# Shaping a minibinder against an HdeA/HdeB family protein

One phenylalanine stands out at this site, wedged between two glutamates in a strongly acidic loop. Beside it lies a helical surface that mixes nonpolar and polar side chains. The target is an HdeA/HdeB family protein from Pontixanthobacter, possibly one domain of it, and the binder is a 70-residue minibinder.

Target sequence: MLNTFKYLPLVVAAAFAVPAAAQSDEEIYEGGVNCGALHSYISGALQDADEQAAGQAFESATRFFMLALVRNEETAENDMQKIVDSLIERIEGMESDTEIEEFIAAGIKRCEAFRESVAEEYDAIEFEDEAQEEPQAEE

Starting binder: SNGDYFEKFILFIKAPKILVKVFKELKKKGEPITEEVLQKVFKEHEDLFSKFSEKEIKNIILHALFVANR

The two are predicted to dock like this:
Amino acid sequence: MLNTFKYLPLVVAAAFAVPAAAQSDEEIYEGGVNCGALHSYISGALQDADEQAAGQAFESATRFFMLALVRNEETAENDMQKIVDSLIERIEGMESDTEIEEFIAAGIKRCEAFRESVAEEYDAIEFEDEAQEEPQAEE
Amino acid sequence: SNGDYFEKFILFIKAPKILVKVFKELKKKGEPITEEVLQKVFKEHEDLFSKFSEKEIKNIILHALFVANR
């Protein structure tokens, strides 16, 4: 009598040959909206203190969001908005700068690991740069 | 300002979504993406697209193409 549950032998070879985790679309979506939200917050927080770093965070947030948008065009914007709102509320509830900094640093570290796991697709999202950076002054 | 920055970011990620919808519709009809089509969309959503520089609009188009071609 065949035991089909026991016959994941079709995946037995996959278990032996599969490298460390290929990420599913669901995992990439979640990483995209969470890391997009975090980096959008960081970009806003840095805008007055370090405009160059804020710009880099803005580009990162956009790339992370695009990874999510590709996977679900209907929900990505709303989900990221909810996470941003939740991040703001959470950070506003923290009483010390140290607590905030540790929270942000832990999030960045997770997002760096996630970005590396999806580097090929992430790096394919382009930004058109100007030939020469213009002054940030008004006019 | 800080509040305006978050609003600008949200608008920047919202804009490609509008173009993706248009680009996918054109592809379904077998029609090309033309400057006339883009200008029509920008006019229809002028309150949104007028907030962006030319560079930002080029990036919005690139991101919409990335999504629509997936």
């Amino acid at each position: 009598m065949l035991n089909t549950f026991k016959y994941l032998p079709l995946v037995v070879a996959a278990a032996f040959a599969v490298p460390a985790a290929a990420q599913s679309d669901e995992e990439i979506y979640e990483g995209g909206v969470n890391c997009g939200a975090l980096h959008s917050y960081i970009s806003g927080a840095l805008q007055d203190a370090d405009e160059q770093a804020a710009g880099q965070a803005f580009e990162s947030a956009t790339r992370f969001f695009m990874l999510a948008l590709v996977r679900n065009e209907e929900t990505a914007e709303n989900d990221m908005q909810k996470i941003v709102d939740s991040l703001i509320e959470r950070i506003e509830g923290m009483e010390s700068d140290t607590e905030i900094e540790e929270f942000i640093a832990a999030g960045i570290k997770r997002c760096e690991a996630f970005r590396e796991s999806v580097a090929e697709e992430y790096d394919a999202i382009e930004f058109e740069d100007e030939a020469q950076e213009e002054p940030q002054a008004e006019e | 300002s800080n509040g305006d920055y978050f609003e600008k970011f949200i608008l920047f990620i919202k804009a490609p979504k509008i173009l993706v919808k248009v680009f996918k519709e054109l592809k379904k009809k077998g029609e090309p993406i033309t400057e006339e089509v883009l200008q029509k969309v920008f006019k229809e959503h002028e309150d949104l697209f007028s907030k962006f520089s030319e560079k930002e609009i080029k990036n919005i188009i690139l991101h919409a193409l990335f999504v629509a071609n997936r």

All structures and effects described here come from computation, and none from experiment.

At the start, the binder's helix 1 lies across target residues such as S40, F58, F65 and M80. Its helix 4 meets target M66, V70 and the loop around that phenylalanine, F127. Mutations always refer to the binder, and each variant is made from and compared with the reference, the best design up to that point.

## The middle of helix 1 and the acidic loop

What happens with F9M+K14A, both in helix 1? The variant is less likely to bind, by the model, and the starting design remains the reference. Binder F9 normally rests against target S40, F58, A61 and M80, while K14 forms a salt bridge with target E77. The variant has no reliable predicted placement, so its new contacts cannot be read. Trading a rigid ring for a flexible chain could hurt, as could removing the charge, and this pair cannot separate the two.

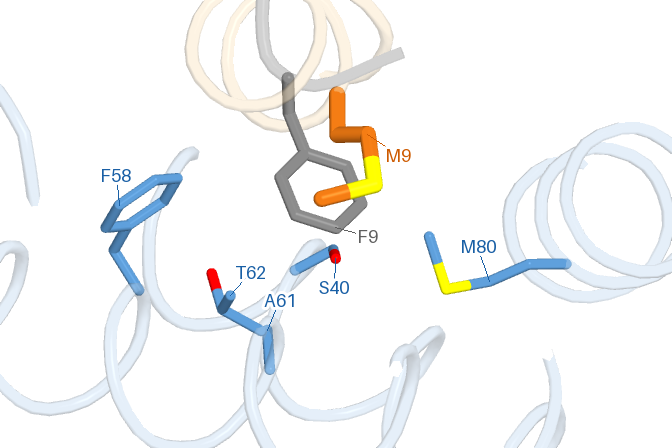
F9M is shown with target S40, F58, A61, T62 and M80, with the old side chain gray, the new one orange and the target's residues blue. The close-ups each come from a single predicted structure, whose polar contacts are dashed; a bond that most other predictions lack is treated as absent in the text.

How does N59H, in helix 4, fare? It is computed to be unfavorable and is dropped. Binder N59 lies against target F127 and hydrogen-bonds to the backbone of E128. With histidine, the model again cannot place the binder with confidence. A plausible inference is that the small amide suits this backbone contact better than a bulkier ring does.

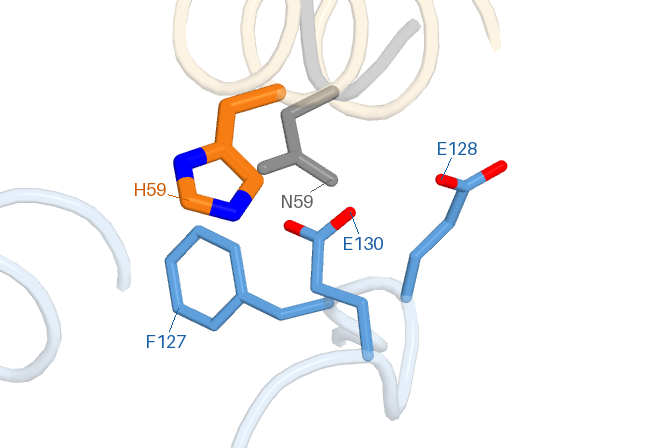
N59H is shown beside target F127, E128 and E130.

What does P16T do in helix 1? By the model, it makes the binder far more likely to bind, and this variant becomes the reference. The proline only grazes target M66, whereas threonine packs against it. Binder I13, K17 and H63 also gain contacts with target E77, L69 and T62, respectively, while F6 leaves target Y41 and V67 leaves target E73. Proline lacks the backbone NH that a helix uses for hydrogen bonding, so the gain may reflect a better seated helix as well as the new side chain.

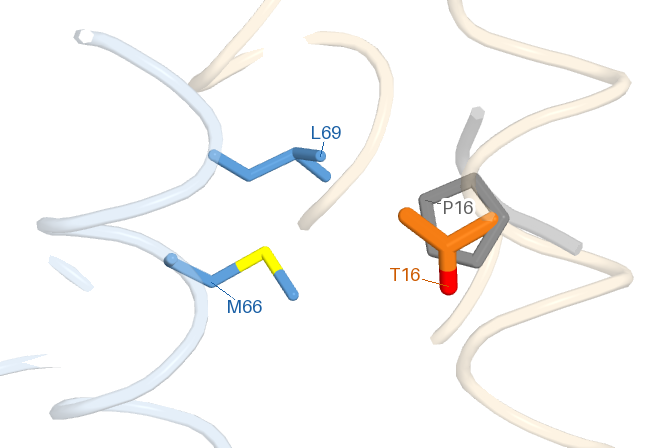
P16T is shown with target M66 and L69.

## The edges and center of the site

Does Y5Q, near the start of helix 1, change the prediction? The computed effect is about neutral, so the reference keeps Y5. The tyrosine lies on target S43, G44 and Q47. Glutamine hydrogen-bonds to target S43 and Q47 and packs on S43, G44 and F58, while binder N2 reaches target G44. This fairly polar edge seems to accept hydrogen bonds in exchange for aromatic packing.

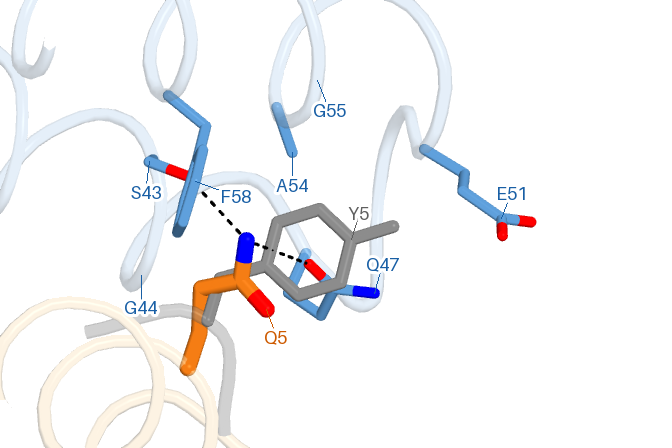
Y5Q is shown among target S43, G44, Q47, E51, A54, G55 and F58.

What about K55L, where helix 4 faces the acidic loop? This mutation is computed to be favorable and is carried forward. Binder K55 touches target E128, E130 and E133 without forming a salt bridge. Leucine keeps only the E128 contact, and far away binder Y5 gains a hydrogen bond to target E51. The local contacts do not explain the improvement, but they warn against assuming that lysine is the best choice next to acids.

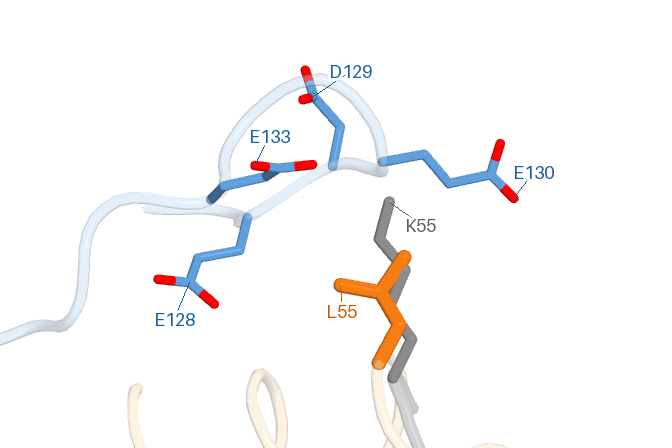
K55L is shown near target E128, D129, E130 and E133.

How does the combination Y5I+F6M+K24T+H63F compare? It is far less likely to bind, by the model, and is set aside. Binder I5 touches only target G44, giving up the tyrosine's hydrogen bonds to Q47 and E51. M6 retains the contacts with target S40 and V84, but T24 loses the salt bridge to target E73. In helix 4, F63 keeps the histidine's packing and adds target I125, yet its ring cannot hydrogen-bond to the backbone of E126. Polar interactions disappear at several places, so no single mutation can be blamed.

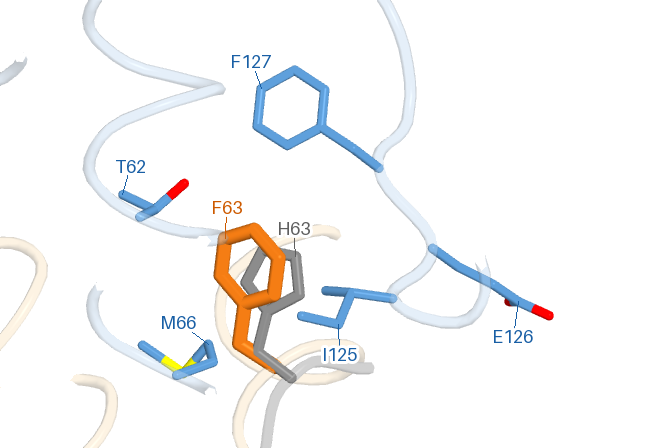
H63F is shown with target T62, M66, I125, E126 and F127.

What follows from K8L+K17T, which removes two lysines from helix 1? The computed effect is strongly favorable, and both mutations enter the reference. Binder K8 hardly reaches target F58, while L8 packs on it, a natural pairing of nonpolar groups. T17 stays against target L69 but gives up the salt bridge to E77. Binder K14, V20 and K21 gain contacts with target E77, L69 and E73, respectively, although F66 loses target M66. Closer seating of helix 1 may outweigh the lost charge pair, but the credit belongs to the two mutations together.

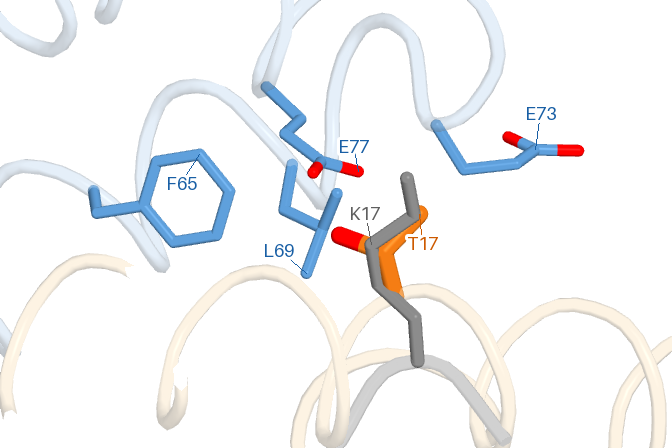
K17T is shown with target F65, L69, E73 and E77.

## Helix 4 between the target's helix and loop

What is the effect of F66I? The model makes this variant less likely to bind, so F66 stays. The binder's ring spans target V70, A124 and I125, whereas isoleucine merely brushes A124 and E126. Binder L62 also loses target E126, though G3 gains a backbone hydrogen bond to target Q47. Both side chains are hydrophobic, which suggests that reach and shape are what matter here.

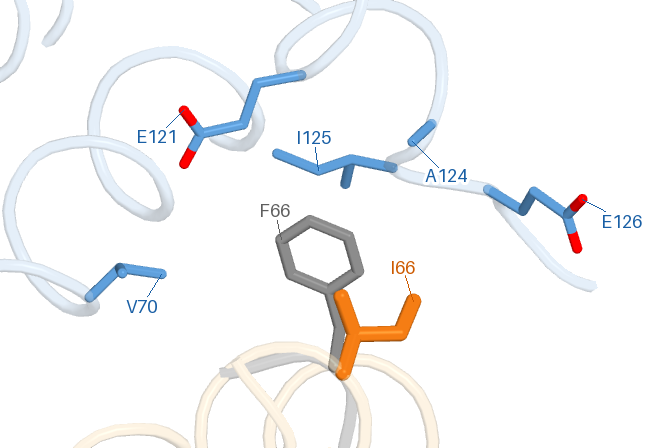
F66I is shown among target V70, E121, A124, I125 and E126.

And H63N, one helical turn away? It is computed to be highly unfavorable, and the reference is unchanged. Binder H63 packs on target T62, M66 and F127 and hydrogen-bonds to the backbone of E126. Asparagine retains only M66. Binder L62 also loses the loop, and K14 loses its salt bridge to target E77, while a new one joins K58 to target E128. Histidine probably fits because it offers both a ring and a hydrogen bond, whereas asparagine lacks the ring and the earlier phenylalanine lacks the polar group.

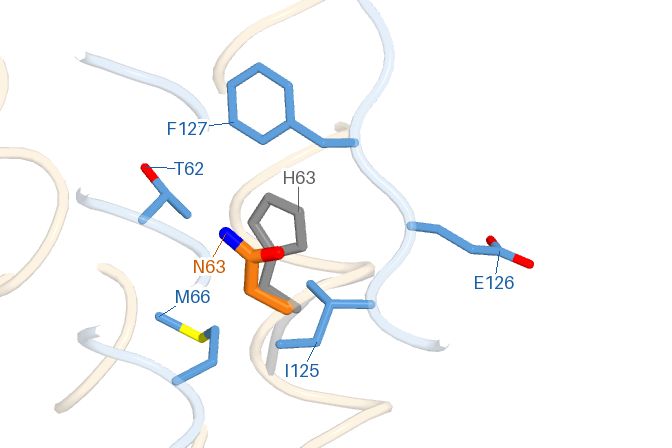
H63N is shown with target T62, M66, I125, E126 and F127.

## The aromatic contacts and their neighbors

Where does Y5I+F9Q+I13E+R70H lead? This variant is much less likely to bind, by the model, and none of it is kept. Binder I5 again touches only target G44. Q9 holds target S40 and F58 but loses A61, T62 and M80, and E13 brings a charge against nonpolar target F65 and M80. H70, in the loop after helix 4, keeps the contact with target V70. The binder shifts, and L8, K14 and V20 lose interactions with target F58, E77 and L69. Polar groups on a hydrophobic patch are a likely cause, though no mutation is isolated.

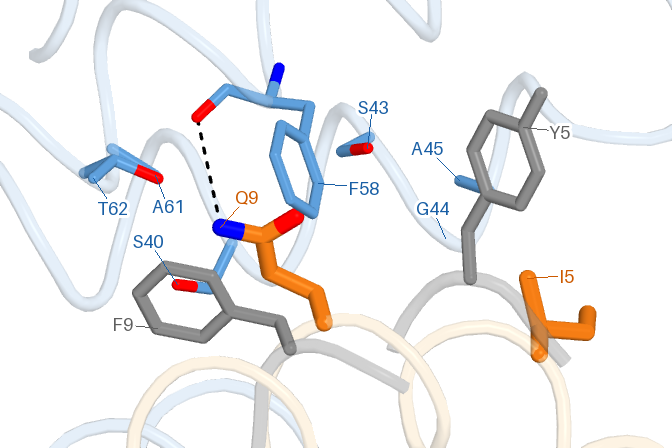
F9Q and Y5I are shown with target S40, S43, G44, A45, F58, A61 and T62.

What comes of D4L+L55K? The pair is computed to be unfavorable and is discarded. In the loop before helix 1, binder D4 scarcely meets target Q47, while L4 makes a backbone hydrogen bond to it. L55, by now packed on target E128, D129 and E130, gives way to a lysine that only skims E128 and D129. Binder F6 gains target I88, and F9 loses target T62. The result agrees with the earlier preference for leucine at 55, although D4L may contribute.

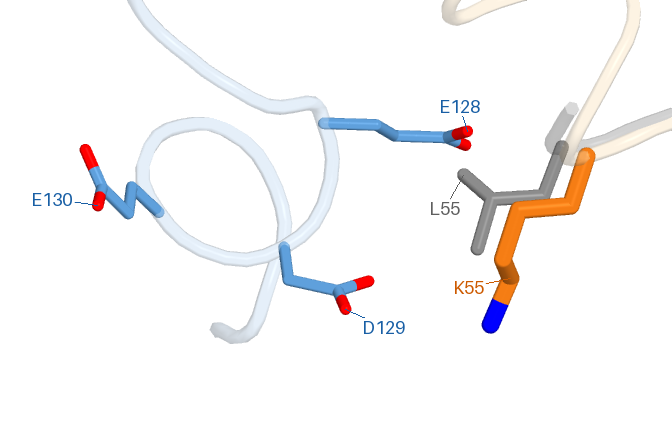
L55K is shown beside target E128, D129 and E130.

How do the two phenylalanines of Y5F+L62F fare? Together they leave the design less likely to bind, by the model, so the reference stands. Binder F5 keeps target Q47 and A54 and adds S43, but without a hydroxyl it loses the hydrogen bond to E51. In helix 4, L62 touches target E126 and F127, whereas F62 keeps only E126. Binder V67 also loses target M66. Either mutation could account for the decline.

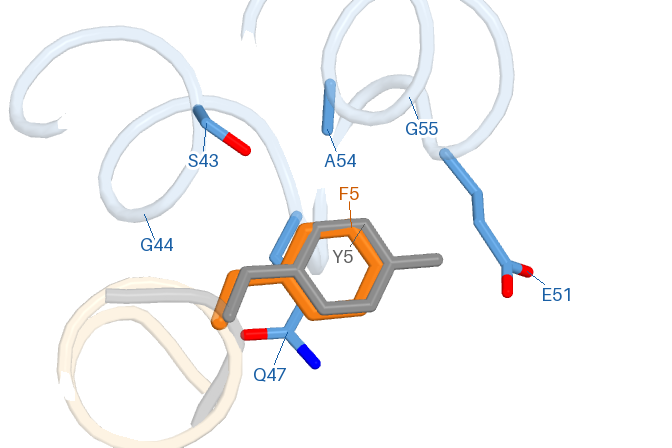
Y5F is shown with target S43, G44, Q47, E51, A54 and G55.

What does I10L+F12I+L62K+F66W do across both helices? The set is computed to be favorable, and all four mutations join the reference. Binder position 10 remains marginal to target Q81, while I12 packs on target F58, which F12 by this stage only grazes. K62 gives up target F127 but forms salt bridges with E126 and E128. W66 keeps target V70 and I125 and trades A124 for M66 and E121. Binder Y5 gains target F58, and K14 loses its salt bridge to target E77. The larger ring at 66 fits the earlier inference about reach, but its own contribution is not isolated.

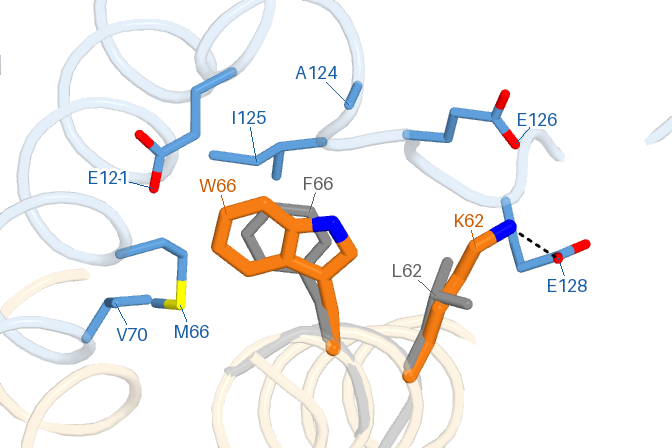
F66W and L62K are shown with target M66, V70, E121, A124, I125, E126 and E128.

## The charged rim

Does K14R make a difference? The variant is about as likely to bind as the reference, by the model, and is not adopted. Binder K14 touches target E77, and arginine keeps that contact while restoring the salt bridge. A charge pair at the rim may add little because water already solvates both partners well.

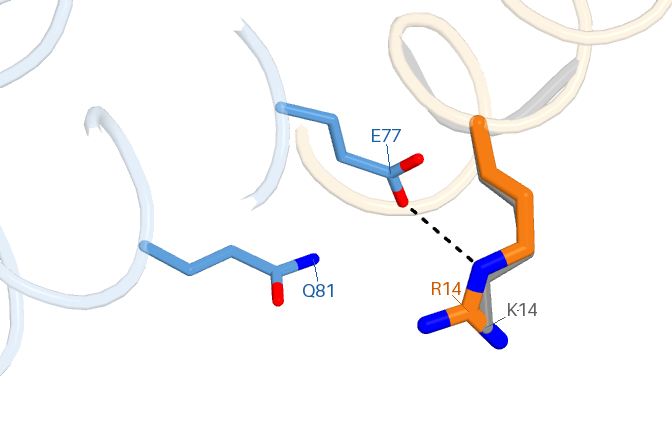
K14R is shown with target E77 and Q81.

What about D4S+Y5E+F6R+K14Q? The computed outcome is essentially unchanged, and the reference is retained. Binder S4, like D4, hardly touches target Q47. E5 loses target A54 and the hydrogen bond to E51 but keeps S43, Q47 and F58. R6 loses target S40 yet still lies on V84 and I88, presumably through its long nonpolar stem. Q14 stays against target E77, and I13 gains target M80. These positions seem tolerant of polar side chains, although opposing effects could be canceling.

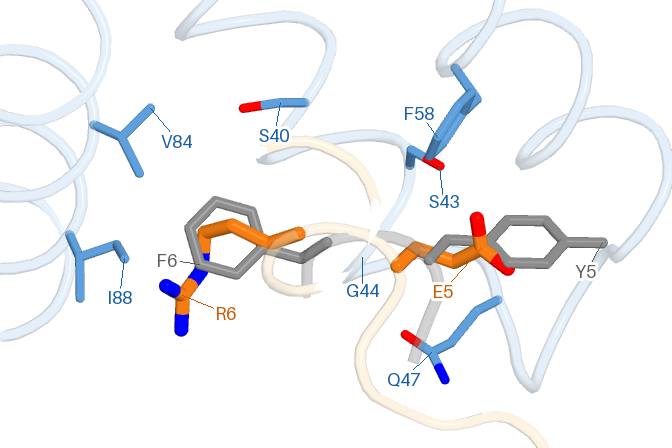
Y5E and F6R are shown with target S40, S43, G44, Q47, F58, V84 and I88.

What happens when K62A shortens the lysine facing the loop? Its computed effect is roughly neutral, so K62 stays. Alanine loses the salt bridges to target E126 and E128 and makes no lasting contact with the target. Those bridges therefore appear dispensable, which suggests that the earlier four-mutation gain does not depend on them.

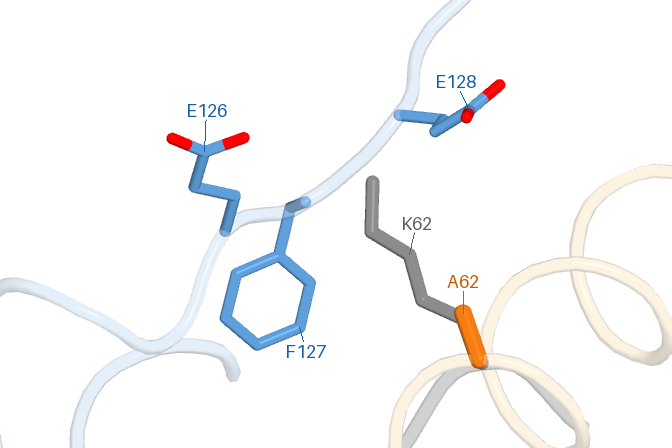
K62A is shown beside target E126, F127 and E128.

## The whole interface

The best design carries K8L+I10L+F12I+T16 and the other accepted changes: in full, K8L+I10L+F12I+P16T+K17T+K55L+L62K+F66W relative to the start. By the model, it is far more likely to bind than the starting design, and its interface is predicted with confidence.

Final binder: SNGDYFELFLLIIKATTILVKVFKELKKKGEPITEEVLQKVFKEHEDLFSKFSELEIKNIIKHALWVANR

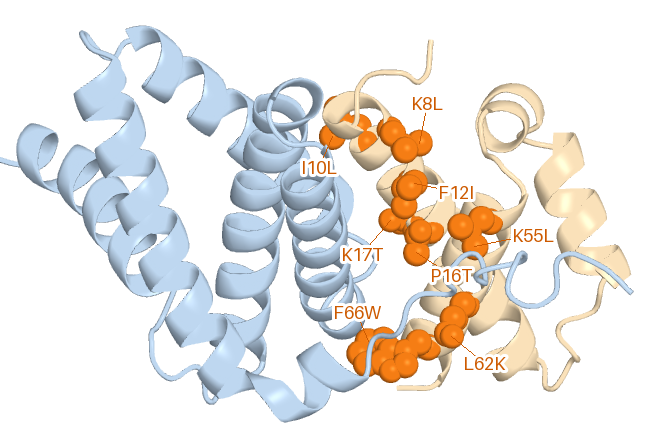
The final complex is shown with the target pale blue, the binder pale orange and the side chains that differ from the start as orange spheres.

The predictions favor a nonpolar face on the binder's helix 1, with L8, F9 and I12 around target F58 and I13 against target F65, though each was changed only in combination. They clearly prefer threonine to proline at binder position 16, against target M66. On helix 4 they favor leucine at 55, asparagine at 59 and histidine at 63, the last two hydrogen-bonding to the backbone on either side of target F127. At 66 they favor a large aromatic that reaches target V70 and I125.

Binder positions 5, 14 and 62 allow more freedom, although isoleucine and phenylalanine at 5 appear only in losing combinations. The predictions argue against shrinking the rings at 63 and 66, and less directly against polar residues at 9 and 13. Despite the target's acidity, they give little reason to add positive charge just to make salt bridges.